# Mutations in a nanobody against an Ideonella TfoX/Sxy family protein

The target is a TfoX/Sxy family protein from Ideonella sp., or possibly one domain of it: MSHAASTVAVELREALADWAPVDVVRFFGGDGLRLDGTQFAAVIQGQVWLTVDDALRAALQAAGGGEPFTYGKSGGRQVTVRRFGAMPASAWDDRQSLAQWCRLSWEVARRAAATPAAKLPRTAKARTTKRPTKRPTTRA

The starting nanobody, numbered sequentially along its chain, is: QVQLVESGGGLVRTGGSLRLSCAASGSLSNILYVKWYRQAPGLQREWIATIYSFIPNVYASSVEGRFTGSRENEETVYLYLNNLEPEDTAVYYCEVFDFKEGRYYWGQGTQVTVSS

Co-folded model of the target and the binder:
Amino acid sequence: MSHAASTVAVELREALADWAPVDVVRFFGGDGLRLDGTQFAAVIQGQVWLTVDDALRAALQAAGGGEPFTYGKSGGRQVTVRRFGAMPASAWDDRQSLAQWCRLSWEVARRAAATPAAKLPRTAKARTTKRPTKRPTTRA
Amino acid sequence: QVQLVESGGGLVRTGGSLRLSCAASGSLSNILYVKWYRQAPGLQREWIATIYSFIPNVYASSVEGRFTGSRENEETVYLYLNNLEPEDTAVYYCEVFDFKEGRYYWGQGTQVTVSS
């Protein structure tokens, strides 16, 4: 009945328990990691994707991660989710490092929610986006 | 509660250098970064640097190569401003995020004025 969380998502929640009571929720074809109503990470196909801004992405890249998430849509097009950056494998080397990456990601996600990207200087028009039809909040 | 004080600003000629300081009081054991912003009159605040406690620092492209941050200790961070240009004239602020309270803190700012 309930969504069965992936092994990686459960392991991440358990590894973060000393930091905070992180929830695992359904997200796309995987899981979202949420704290205090803010989703800060996703687990998709066994990889952890952190929510990033430019600074955090650069820091992740220096550690061997940081690549954006991409997926294919119907019709063969590729979509790049620029707000995601791959967590480096080295984050699993110890719980303090893992928690520090996740805390930074959580702050980025929280800050973004307080100042929505909806005011982007877009060619795109006002976001009359629908809810979860194709999912990511990147529509907004 | 954290209180931040920026200092080290002043008047300097083009090409000159300054060292800014961000000093915190109170408990900082859980501070993971110090961010530097600047704000020129009539403009929005601009992020310029993030000084991390456990990973390399990151800089905005407008200041990379000219500005360098360092963490002196858990309470004090420096930002070295080199090869200053008139466009660097602004009030400089440091900012932290208190993960326990979920709040941002910043100081009063320190004025940097670069004369041609």
């Amino acid at each position: 009945m309930s969504h069965a969380a992936s092994t990686v998502a459960v392991e991440l929640r358990e590894a973060l328990a000393d930091w905070a009571p992180v929830d695992v929720v359904r997200f796309f074809g995987g899981d979202g990691l949420r704290l205090d109503g803010t989703q800060f990470a996703a687990v998709i196909q066994g990889q952890v994707w952190l929510t990033v801004d430019d600074a955090l992405r650069a820091a992740l890249q220096a550690a061997g991660g940081g690549e954006p998430f991409t997926y294919g849509k119907s019709g063969g097009r590729q979509v790049t989710v620029r707000r995601f950056g791959a967590m480096p494998a080295s984050a699993w080397d110890d719980r303090q490092s893992l928690a520090q990456w996740c805390r930074l990601s959580w702050e980025v996600a929280r800050r973004a929610a307080a100042t929505p990207a909806a005011k982007l200087p877009r060619t795109a028009k006002a976001r009359t986006t629908k809810r979860p039809t194709k999912r990511p909040t990147t529509r907004a | 509660q954290v209180q931040l004080v920026e200092s080290g600003g002043g008047l300097v000629r083009t090409g000159g250098s300054l060292r800014l300081s961000c000093a915190a009081s109170g408990s900082l054991s859980n501070i993971l970064y110090v961010k530097w912003y600047r704000q020129a009159p009539g403009l929005q605040r601009e992020w310029i640097a993030t000084i991390y406690s456990f990973i390399p620092n990151v800089y905005a492209s407008s200041v990379e190569g000219r500005f360098t941050g360092s963490r002196e200790n858990e309470e004090t961070v420096y930002l070295y401003l080199n090869n200053l240009e008139p466009e660097d004239t602004a009030v400089y602020y440091c900012e932290v995020f208190d993960f326990k309270e979920g709040r941002y803190y910043w100081g009063q700012g320190t004025q940097v004025t670069v004369s041609s």

All structures and binding outcomes described here are computational predictions, and none has been measured experimentally.

## L32->D/F97->W

When L32->D in CDR1 and F97->W in CDR3 enter the binder, predicted affinity rises. The leucine lies against target R103 and L104, whereas aspartate forms a salt bridge with R103. The larger ring at 97 stays on target W106 and E107 but exchanges R110 for R103. Either mutation could account for the gain, and both are carried forward.

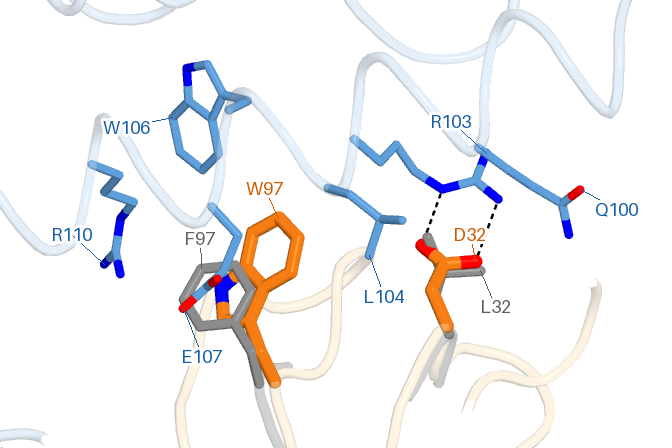
L32->D/F97->W near target R103, W106 and E107, with the old binder overlaid on the new pose, old side chains gray, new ones orange and target residues blue. The close-ups each come from a single predicted structure, whose polar contacts are dashed; a bond that most other predictions lack is treated as absent in the text.

## D32->G/F54->Y

D32->G, paired with F54->Y in CDR2, seems to diminish predicted affinity sharply. Glycine cannot form the salt bridge to target R103, and tyrosine adds a hydroxyl to a ring resting on target Q100, W101 and L104. No reliable complex emerges, so the cause remains uncertain.

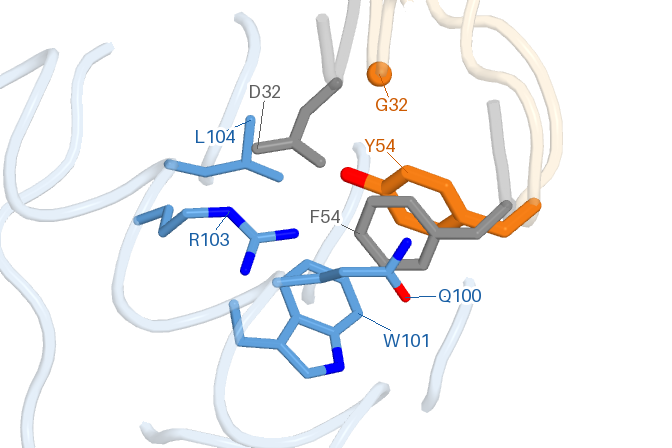
D32->G/F54->Y overlaid on the earlier pose, near target Q100, W101, R103 and L104.

## Y52->R

The modelled interaction of the Y52->R mutant is far weaker than that of the best design so far. This CDR2 tyrosine contacts target A59 and L104, a nonpolar patch that probably suits a ring better than a charge. The mutant cannot be placed with confidence.

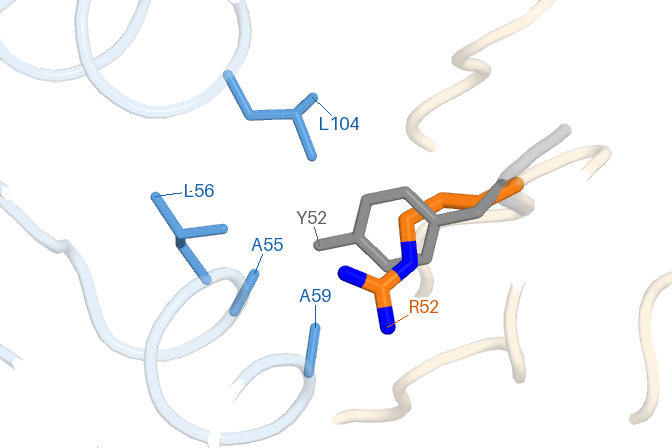
Y52->R overlaid on the earlier pose, near target A59 and L104.

## F54->I

With F54->I in the binder, computed affinity rises, and the mutation is kept. Phenylalanine touches target Q100, W101 and L104, while isoleucine settles against Q96, S97 and Q100, with a backbone hydrogen bond to Q100. Binder D32 and S53 also gain hydrogen bonds to that glutamine. This network may outweigh the loss of two salt bridges, from binder K35 and E95 to target E107 and R111 respectively.

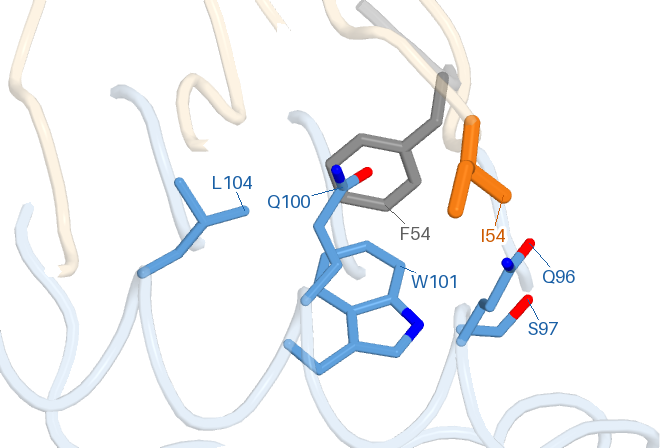
F54->I beside target Q96, S97, Q100, W101 and L104.

## I54->H

I54->H seems to leave predicted affinity intact. Histidine still contacts target Q96 and Q100 and adds a backbone hydrogen bond to S97, while binder I55 loses its bond to Q100. The exchange may be roughly even, and isoleucine stays.

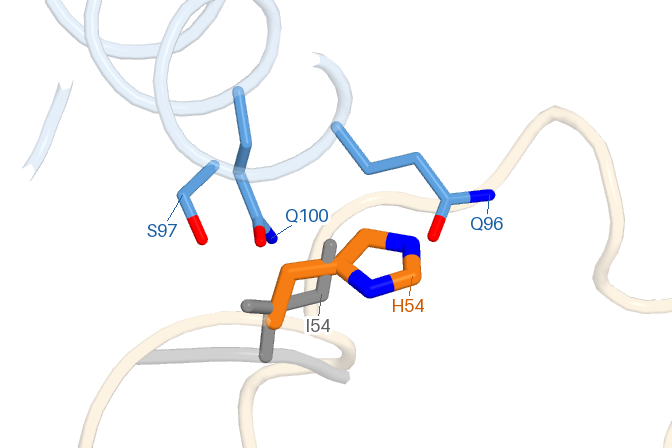
I54->H beside target Q96, S97 and Q100.

## D32->Y/Y33->N

The D32->Y/Y33->N mutant loses much of its predicted binding strength and has no dependable pose. Tyrosine at 32 removes the charge paired with target R103. Asparagine at 33 removes a ring that lies on target L104 and E107 and hydrogen-bonds to the latter. Either CDR1 loss could be responsible.

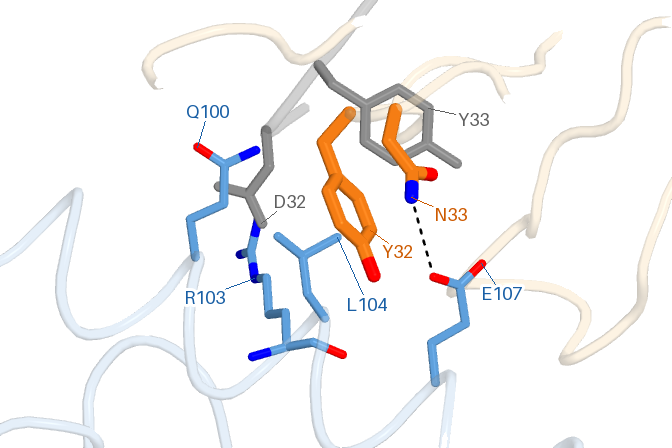
D32->Y/Y33->N beside target Q100, R103, L104 and E107.

## I54->F/G102->E

When I54->F and the CDR3 mutation G102->E are introduced, modelled affinity falls. Glutamate replaces glycine's backbone hydrogen bond to target R110 with a salt bridge, but approaches the like charge of target D36. Phenylalanine retains contact with target Q96 and Q100, yet binder S53, F99 and K100 lose hydrogen bonds. Since phenylalanine was already less favored at 54, the decline cannot be pinned on glutamate.

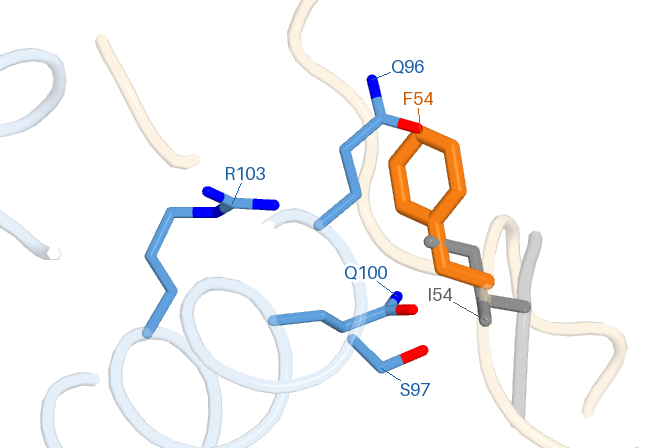
I54->F beside target Q96, S97, Q100 and R103.

## Y52->F/S53->A

Y52->F/S53->A appears to reduce computed affinity greatly, leaving no trustworthy pose. Each mutation strips a hydroxyl from CDR2. Phenylalanine could in principle still cover target A59 and L104, whereas alanine has no side-chain group to bond with target Q100 as serine can. The two effects are not separated.

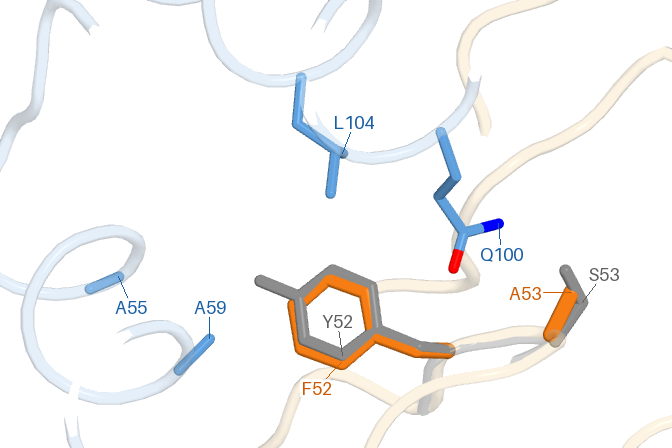
Y52->F/S53->A overlaid on the earlier pose, near target A59, Q100 and L104.

## W97->Y

The predicted interaction of the W97->Y mutant loses strength against the best design so far. Tryptophan spans target R103, W106 and E107, while tyrosine touches E107 and R110. Binder F99, K100 and G102 lose their hydrogen bonds to target W19, D18 and R110, suggesting that the broad indole helps position CDR3.

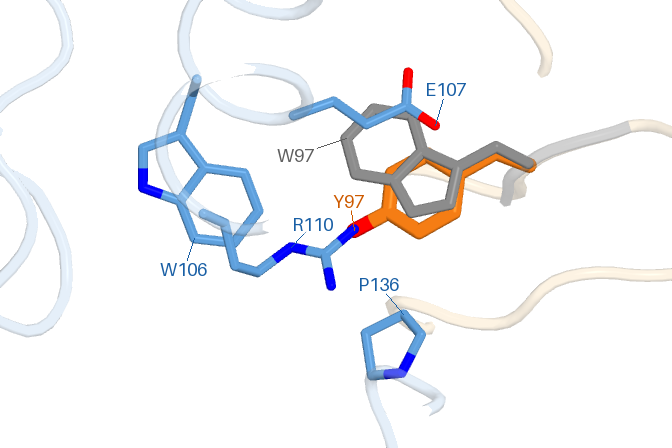
W97->Y near target W106, E107 and R110, with the old binder overlaid on the new pose.

## I54->Q/W97->K

With I54->Q/W97->K in place, expected affinity falls steeply. Glutamine makes much the same contacts with target Q96, S97 and Q100 as the tolerated histidine, which casts suspicion on lysine. Although it forms a salt bridge with target E107, lysine gives up the packing on R103 and W106 and sits near the positive R110 and R111. Binder Y33 also loses its hold on target E107.

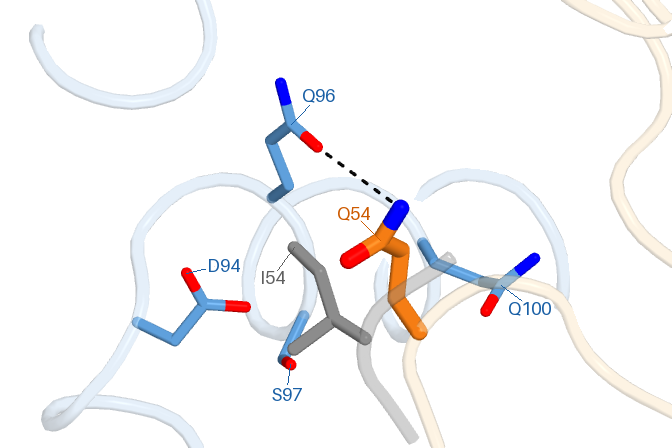
I54->Q beside target D94, Q96, S97 and Q100.

## V58->H

V58->H in CDR2 seems to diminish modelled affinity. Valine rests on target A58 and A59, but histidine contacts only A58. A compact nonpolar side chain probably matches these alanines better than a polar ring does.

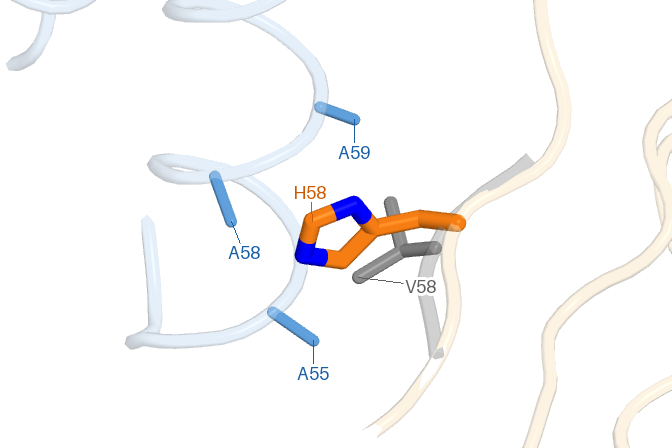
V58->H beside target A55, A58 and A59.

## Y33->W/F99->L

The Y33->W/F99->L mutant is predicted to bind far more weakly, and its placement is uncertain. Tryptophan adds bulk and lacks the hydroxyl of the tyrosine that bonds to target E107. Leucine removes a CDR3 ring lying against target W19 and R103. Either change might spoil the fit.

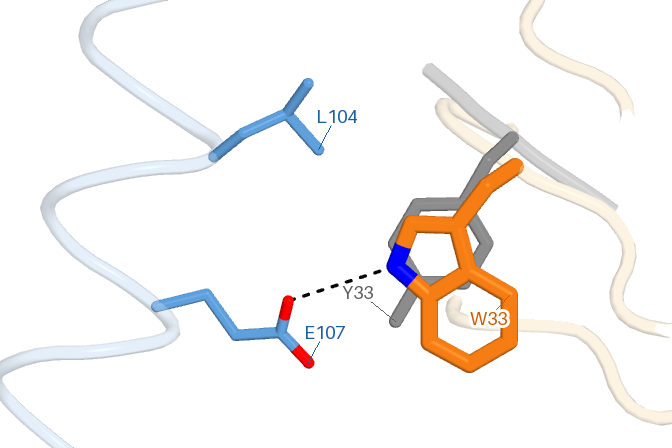
Y33->W beside target L104 and E107.

## D32->R/G102->T

When the binder carries D32->R/G102->T, predicted affinity drops sharply and no credible pose remains. Arginine would face target R103 with a like charge, plausibly turning attraction into repulsion. Threonine may also constrain the backbone where glycine bonds to target R110.

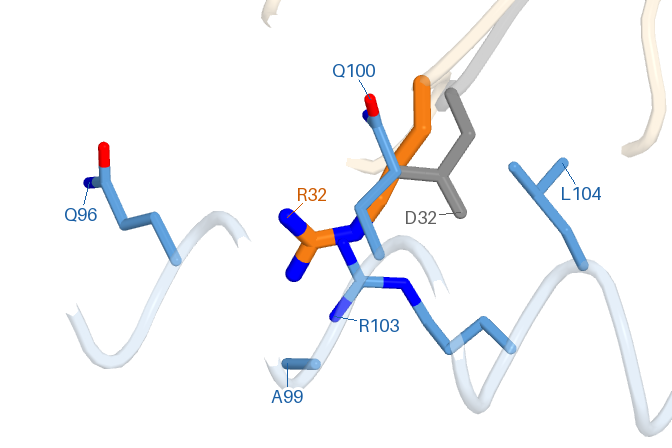
D32->R overlaid on the earlier pose, near target Q100, R103 and L104.

## D32->L

D32->L, a return to the starting residue, appears to lower computed affinity severely, with no reliable pose. Leucine can supply neither the salt bridge to target R103 nor a side-chain hydrogen bond to target Q100. This single mutation shows that aspartate matters in its own right in the best design so far.

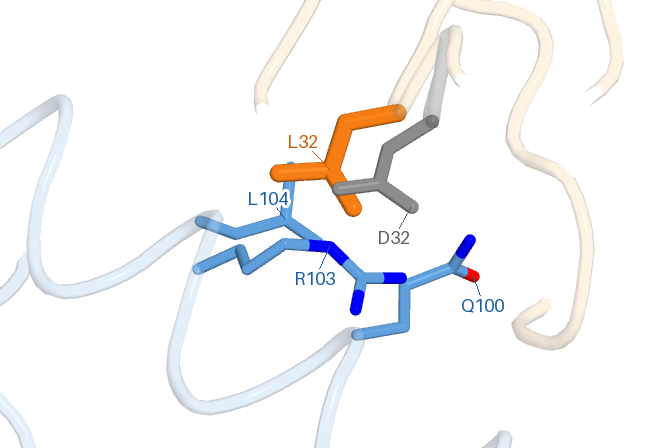
D32->L overlaid on the earlier pose, near target Q100, R103 and L104.

## Y104->F

The modelled interaction of the Y104->F mutant loses a great deal of strength. Without its hydroxyl, this CDR3 ring no longer bonds to target E107 and lies against R111 instead. Binder F99, K100 and G102 lose their hydrogen bonds too, although binder E95 regains its salt bridge to target R111. The hydroxyl probably anchors the loop.

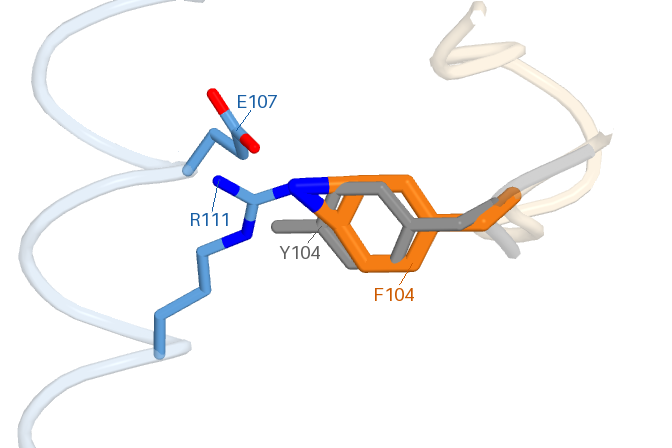
Y104->F near target E107 and R111, with the old binder overlaid on the new pose.

## G102->D

When G102->D is introduced, predicted affinity rises, and the mutation is carried forward. Aspartate trades glycine's backbone hydrogen bond for a salt bridge with target R110 and also touches target W106. As the pose adjusts, binder I55 and P56 gain contact with target L104 and W101. Unlike the longer glutamate, aspartate makes no close approach to target D36, though glutamate was never tested alone.

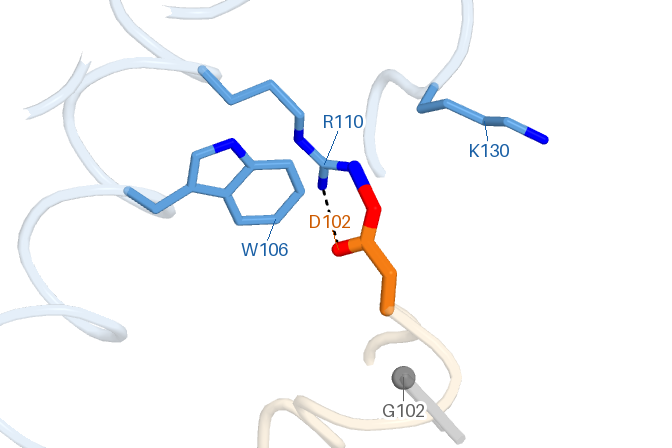
G102->D beside target W106, R110 and K130.

## V58->L

V58->L seems to leave computed affinity about where it was, and valine is retained. Like histidine, leucine keeps target A58 and loses A59. That lost contact therefore does not explain histidine's decline, which may instead reflect polarity or shape.

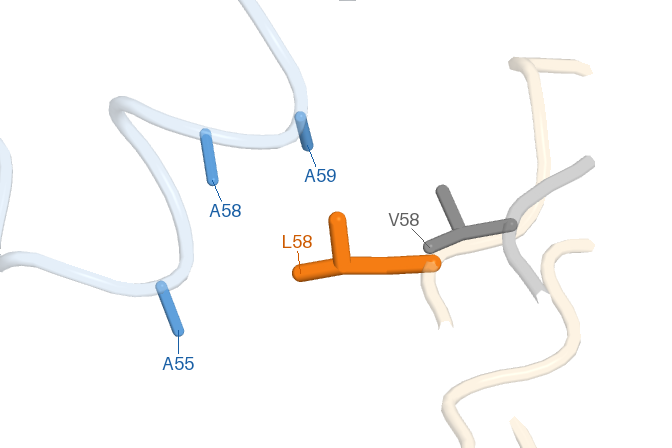
V58->L beside target A55, A58 and A59.

## I54->D/F99->W

The predicted interaction of the I54->D/F99->W mutant is much weaker than that of the best design so far. Aspartate only grazes target Q96 and Q100, and the hydrogen bonds from binder positions 32, 54 and 55 to Q100 disappear. Tryptophan still lies on target W19 and R103 but loses the backbone bond to W19. Both mutations may contribute.

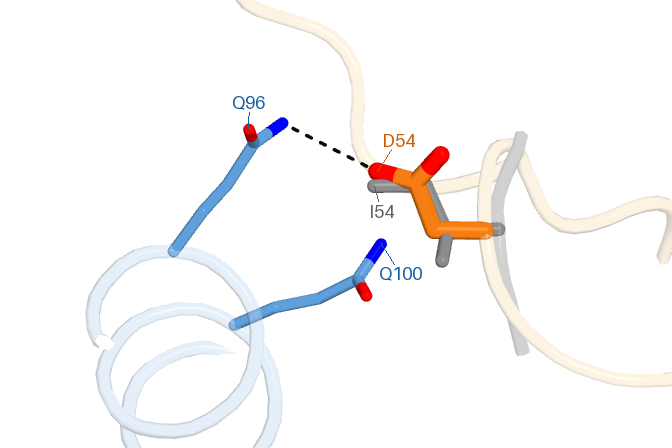
I54->D near target Q96 and Q100, with the old binder overlaid on the new pose.

## L32->D/F54->I/F97->W/G102->D

The best design overall combines these mutations, has a confidently modelled interface and is predicted to bind far better than the starting nanobody: QVQLVESGGGLVRTGGSLRLSCAASGSLSNIDYVKWYRQAPGLQREWIATIYSIIPNVYASSVEGRFTGSRENEETVYLYLNNLEPEDTAVYYCEVWDFKEDRYYWGQGTQVTVSS

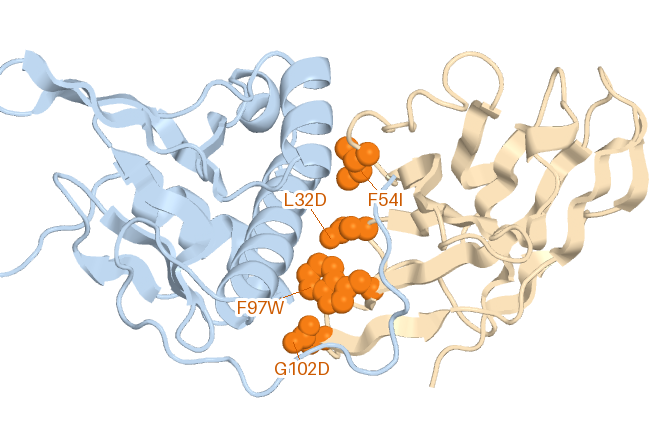
The final complex, with the target pale blue, the binder pale orange and the side chains that differ from the start as orange spheres.

The predictions favor a binder that grips the target helix running from Q96 to R111. Aspartates at binder positions 32 and 102 pair with target R103 and R110, tryptophan at 97 covers the surface between them, and tyrosines at 33 and 104 hydrogen-bond to target E107. In CDR2, they favor tyrosine at 52, isoleucine or histidine at 54 with hydrogen bonds around target Q100, and valine or leucine at 58.

Single mutations argue against leucine at binder position 32, arginine at 52, phenylalanine at 54 or 104, histidine at 58 and tyrosine at 97. Double mutants warn, less conclusively, against positive charge at 32 or 97, negative charge at 54, and replacing binder Y33, S53 or F99.